The target is a DUF1877 domain-containing protein from Gammaproteobacteria: MMSSLIHLYLVDEDVYPNTLTGDDEAKYQALLRITEDEAIRWQSLELNMRGFIPALATWDKIAGNSKLLSVCSFHYYPHQLIGPAADLSGSFGFFPAKMVQDLFSVMQKHYDFDLDSPKGHDIIEAIEAELGEVDFQAYEIVRDRYFVSFRDAAEQGKAIVVLIED

The starting design is a 90-residue minibinder: MTREEKKREYEEALAEALRLAQEAADEAEDELTAKFILLIAKATIDHAREEFEEYMKTGDLGSFSLAISLLYGVIGYLRHKIRKARARRQ

Predicted starting complex, target first:
């Protein structure tokens, strides 16, 4: 199975465009250029999607109401830039600065959650029952890299752009 | 937009997201891919529902904007997955 590259860019929210023109590819390329030109900090992960998706789902279950999977998982969030029913690739997501701060608060509360605890075992069992055998080593990689990226962005009042390349 | 118009927009976007989620899962190349698509769609729809319910409770326009953004975002994701799945079959 192929790995994907998950890129996390920290950007000033106000440089992210309110509108884009052109077809879907032109809009994608414009967002990519703006993100890469304006990013203050960039991190990349190389992970199989069978590891990445369950890692995010695990975070959501640990937190109870964390929205990491719904926001981090291939959503183009600021639909106002391109209008309703936009047909941009689902590989390009956006966390506004306020959402970054809210999610980091949740990450801080649960960073030290013990997956070897009885509750941790229940969570792992639930994930595996739904998704089959998964590589939870990816959980620690995602936890640590998302934590650092969200911490740094939250402290600086920055937004985060997620780009996933297959 | 009135409150009634916002509710209608939310309900229409929700219905479209649910329809596309099923279509994308049906078009998926294997069962695991379909499960991932449905998991992402469910998480996003649940998040949007929570934000829309907050809007209905408090009138907070930010919650409505987020709910709509989440639904349109997942619609875009699902359309992309359907397009890719169909391209693979050609």
């Amino acid at each position: 199975m192929m790995s994907s590259l998950i890129h996390l860019y920290l950007v000033d929210e106000d440089v992210y465009p309110n509108t884009l023109t052109g077809d879907d590819e032109a809009k994608y390329q414009a967002l990519l250029r703006i993100t890469e030109d304006e990013a203050i900090r960039w991190q990349s992960l190389e992970l199989n999607m069978r590891g990445f998706i369950p890692a995010l789902a695990t975070w959501d279950k640990i937190a109870g109401n964390s929205k990491l999977l719904s926001v981090c998982s291939f959503h183009y969030y600021p639909h106002q830039l391109i209008g309703p029913a936009a047909d941009l690739s689902g590989s390009f997501g956006f966390f506004p600065a306020k959402m970054v701060q809210d999610l980091f608060s949740v990450m801080q509360k649960h960073y030290d959650f013990d997956l070897d605890s009885p509750k941790g075992h229940d969570i792992i069992e639930a994930i595996e029952a739904e998704l089959g055998e998964v590589d939870f080593q990816a959980y620690e990689i995602v936890r640590d890299r998302y934590f650092v990226s969200f911490r740094d962005a939250a402290e600086q009042g920055k937004a985060i752009v997620v780009l996933i390349e297959d | 937009m009135t409150r009634e118009e916002k509710k209608r927009e939310y309900e229409e976007a929700l219905a479209e997201a649910l329809r596309l989620a099923q279509e994308a899962a049906d078009e998926a190349e294997d069962e695991l891919t379909a499960k991932f698509i449905l998991l992402i769609a469910k998480a996003t729809i649940d998040h949007a529902r929570e934000e829309f319910e907050e809007y209905m409770k408090t009138g907070d326009l930010g919650s409505f904007s987020l709910a709509i953004s989440l639904l349109y975002g997942v619609i875009g994701y699902l359309r992309h997955k359907i397009r890719k799945a169909r391209a693979r079959r050609q």

Binder helices 2 and 3 face a largely helical site. It includes the target's hydrophobic I53, L69, F74, M99 and L131, polar S70 and S73, and charged K67, K98 and D102. All structures and effects here come from computational prediction, not measurement. Each candidate is compared with the template, the best design so far.

## Candidate 1

Is E50M positive, negative or null for predicted affinity? Null, most likely. Binder E50, on helix 2, forms a salt bridge with target K67, whereas methionine finds no steady partner. The bridge appears dispensable, and the template stays.

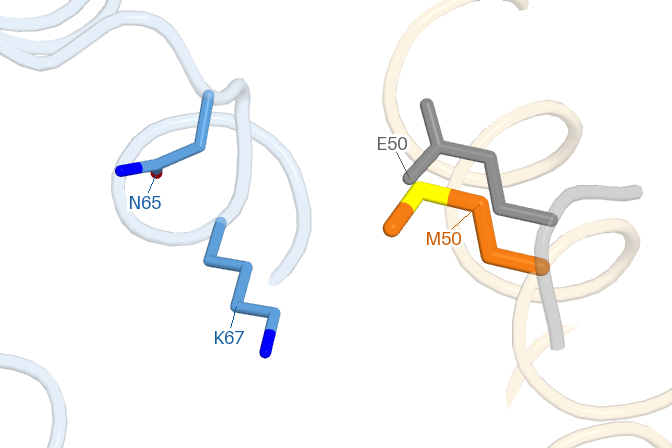
E50M near target N65 and K67, with the old side chain gray, the new one orange and target residues blue. Only one of the repeated predictions is pictured each time, with dashes for its possible hydrogen bonds; the text goes by what most predictions agree on, which may be fewer bonds.

## Candidate 2

What does F36A do to binding? It leaves predicted binding about the same. On helix 2, the phenylalanine rests against target R50, I53 and L131, while alanine only grazes L131. This packing seems to contribute little, but the template keeps F36.

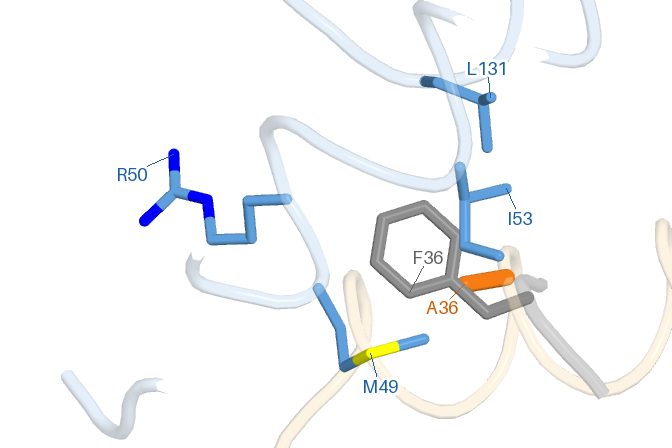
F36A near target M49, R50, I53 and L131.

## Candidate 3

What is the net effect of S65P/L70V? Essentially none is predicted. Both helix 3 positions are marginal: a light touch at 65 moves from target H79 to Q80, and position 70 goes from brushing target S70 and V71 to brushing S70 and F74. Neither swap is kept.

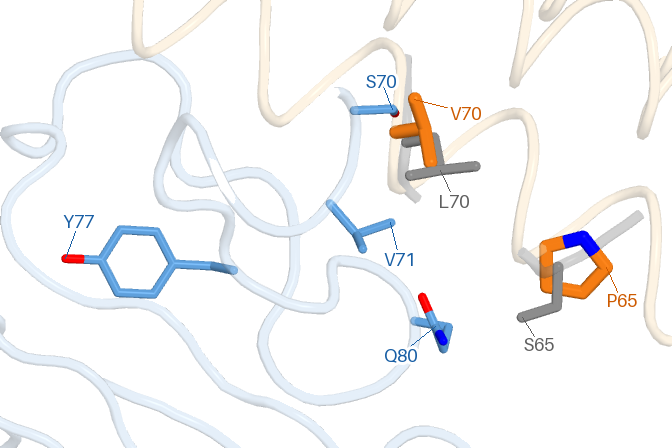
S65P/L70V near target S70, V71, Y77 and Q80.

## Candidate 4

How would H47W change engagement with the target? It strengthens modelled engagement and enters the template. The helix 2 histidine contacts target K67 and S70, hydrogen-bonding to the serine. Tryptophan gives up that bond but also reaches target M99, D102 and L103, so its larger ring probably buries more surface. The pose shifts too: binder T44 gains a hydrogen bond to target S73, while binder R83 loses its salt bridge to target D87.

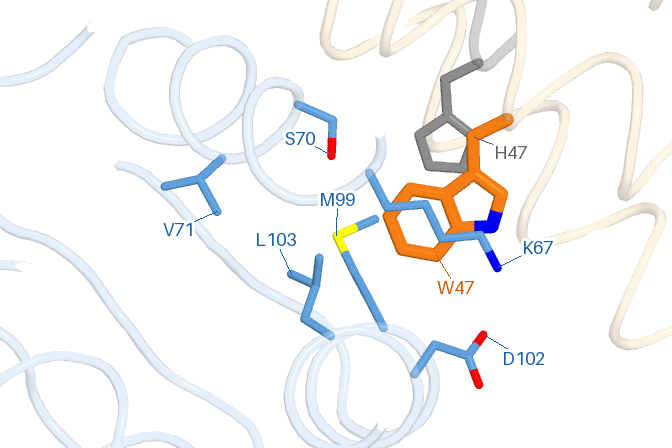
H47W near target K67, S70, V71, M99, D102 and L103.

## Candidate 5

Does H80I raise binding? It is predicted to, and the swap is carried forward. Both side chains at this helix 3 position lie against target Y76, so the contacts alone do not explain the gain. Nonpolar isoleucine may suit the aromatic ring better than polar histidine.

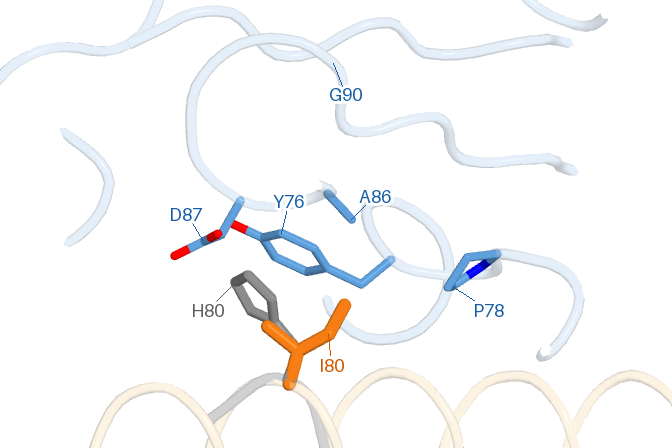
H80I near target Y76, P78, A86, D87 and G90.

## Candidate 6

Would the R83M variant bind better or worse than the template? Far worse, by prediction, so R83 stays. The helix 3 arginine only skims target A85 and D87, and methionine skims D87, which hardly explains the drop. The pose shifts, however, separating binder I40 from target I53, binder W47 from target D102, and binder L66 from target K98.

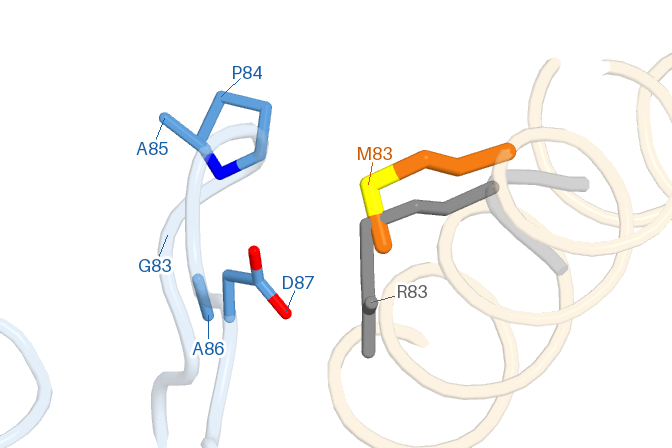
R83M near target G83, P84, A85, A86 and D87.

## Candidate 7

Is I40M positive, negative or null for affinity? Strongly negative, the prediction suggests, and it is discarded. Binder I40, on helix 2, nestles against target I53 and C72. With methionine the complex cannot be modelled confidently, so the new contacts are unknown. The spot may need a compact, branched side chain.

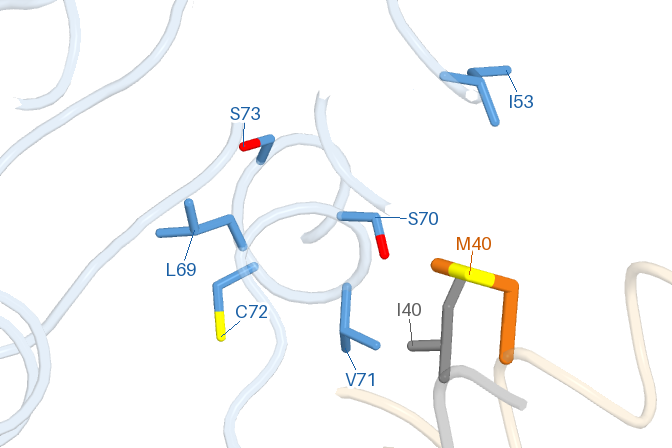
I40M near target I53, L69, S70, V71, C72 and S73.

## Candidate 8

What does L66F/S69F do to binding? It enhances predicted binding, and both helix 3 swaps join the template. Binder F66 keeps the leucine's partners, target K98 and M99. At 69, a serine that grazed target F74 and Y77 becomes a ring pressed against target F74 and P96. Aromatic bulk plausibly suits this nonpolar surface, though the gain cannot be assigned to either swap.

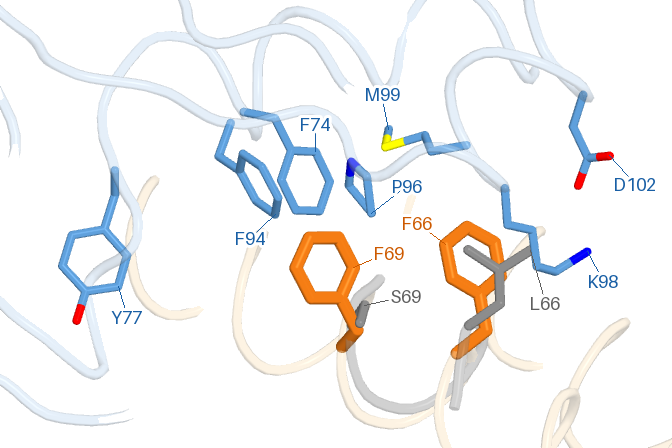
L66F/S69F near target F74, Y77, F94, P96, K98, M99 and D102.

## Candidate 9

What is the net effect of F66V? A loss in predicted binding, so F66 remains. Valine still meets target K98 but no longer reaches M99. Binder F69 and L70 pick up that methionine, apparently without compensating for the smaller side chain.

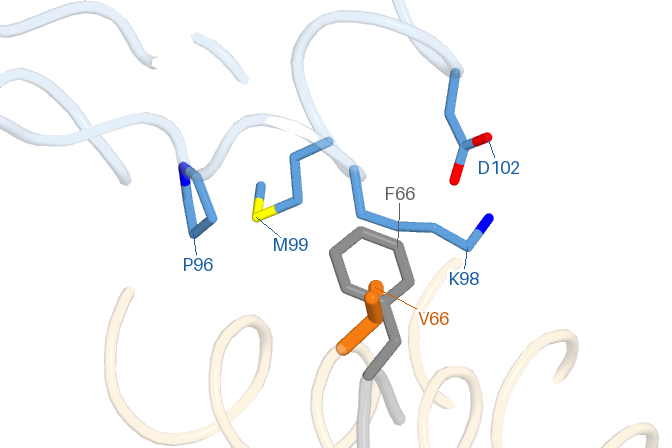
F66V near target P96, K98, M99 and D102.

## Candidate 10

How would R79Y change engagement? It leaves modelled engagement about level. The helix 3 arginine brushes target H79, whereas tyrosine rests on P84 in a target loop. That new contact seems to add little, and the template stands.

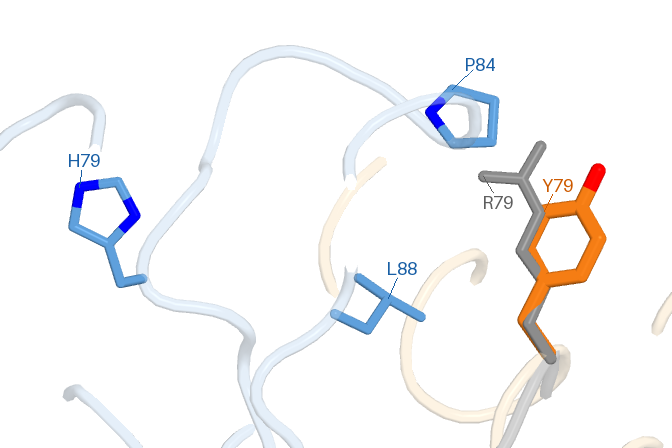
R79Y near target H79, P84 and L88.

## Candidate 11

Does L39V raise binding? No, predicted binding is flat. On helix 2, valine preserves leucine's contact with target L131 and adds target L69. Either aliphatic side chain seems adequate, and L39 stays.

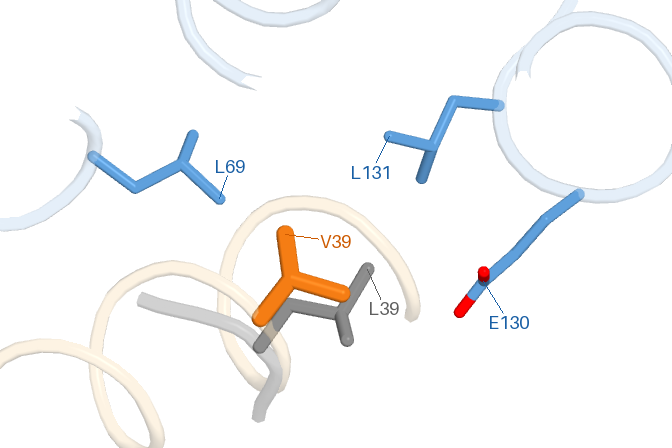
L39V near target L69, E130 and L131.

## Candidate 12

Would the E50I variant bind better or worse than the template? Neither, the prediction says, so it is set aside. Like methionine earlier, isoleucine forfeits the salt bridge to target K67 and makes no steady contact. Solvent exposure may make that bridge worth little.

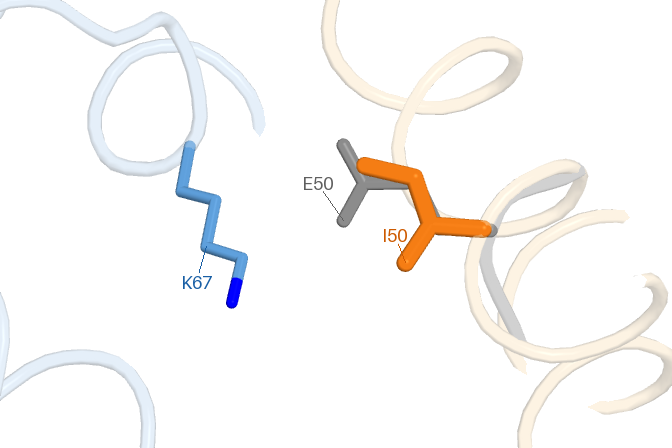
E50I near target K67.

## Candidate 13

Is G73I positive, negative or null for affinity? Negative, most likely, and the glycine is retained. Binder G73, on helix 3, just touches target S73 and F74, while isoleucine presses on both and on target Y77. The extra bulk may crowd a place where the helix approaches closely.

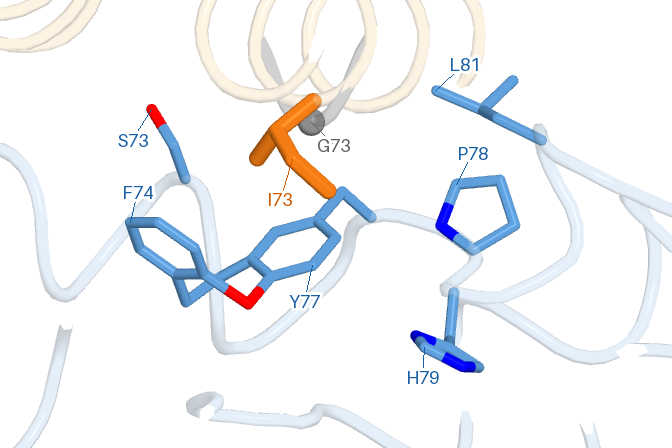
G73I near target S73, F74, Y77, P78, H79 and L81.

## Candidate 14

What does F69N do to binding? It impairs predicted binding, so F69 stays. The ring covers target F74 and P96, but asparagine only grazes F74, and binder W47 also loses target M99. A smaller polar side chain probably leaves this hydrophobic patch poorly covered.

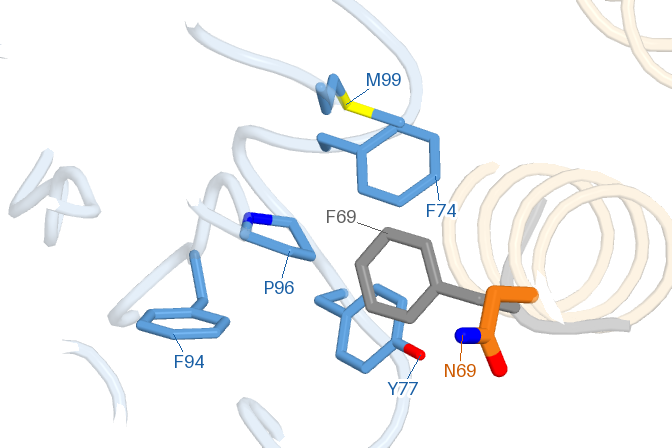
F69N near target F74, Y77, F94, P96 and M99.

## Candidate 15

What is the net effect of A43R/V74P? A large predicted loss, and both swaps are dropped. On helix 2, arginine keeps alanine's contacts with target S66 and L69 and adds a salt bridge to target D60. Proline loses valine's faint contact with target S73. The pose shifts, and binder I80 leaves target Y76. Proline could distort helix 3, or arginine could crowd the interface, but the pair does not reveal which.

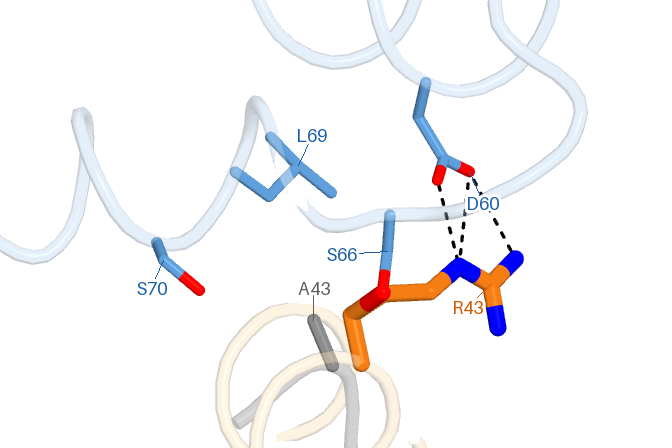
A43R near target D60, S66, L69 and S70.

## Candidate 16

How would E50Q change engagement? Modelled engagement hardly moves, and the template keeps E50. Neutral glutamine trades the salt bridge for a light touch on target K67, again suggesting that this charge is optional.

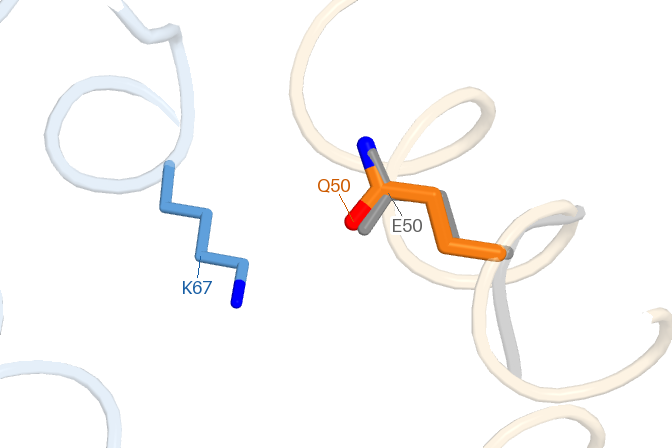
E50Q near target K67.

## What the target wants

The best design carries H47W/L66F/S69F/H80I and is predicted, with a confident interface, to bind far better than the start: MTREEKKREYEEALAEALRLAQEAADEAEDELTAKFILLIAKATIDWAREEFEEYMKTGDLGSFSFAIFLLYGVIGYLRIKIRKARARRQ

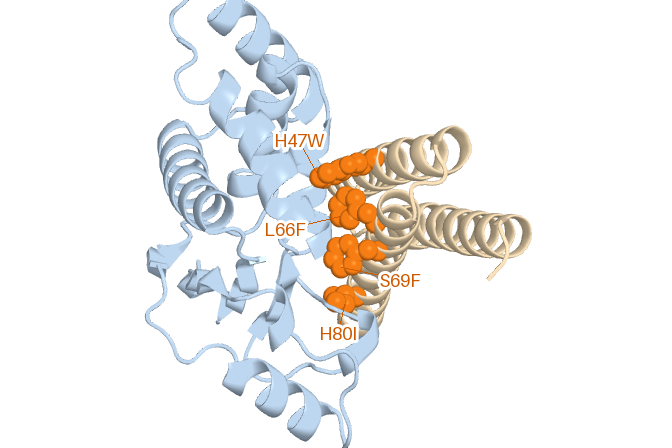
The final complex, with the target pale blue, the binder pale orange and side chains that differ from the start as orange spheres.

The predictions favor large aromatics at three binder positions: W47 spanning target K67, S70, M99, D102 and L103, F66 over target K98 and M99, and F69 over target F74 and P96. They also favor branched, nonpolar isoleucine at binder 40, against target I53, C72 and S73, and at binder 80, against target Y76. Binder T44 supplies a hydrogen bond to target S73, though its value is untested.

Binder positions 36, 39, 50 and 79 tolerate the swaps tried, so neither the salt bridge to target K67 nor full packing on target L131 looks essential. The predictions argue against valine at binder 66, asparagine at 69, isoleucine in place of G73, methionine at 40 or 83, and the A43R/V74P pair.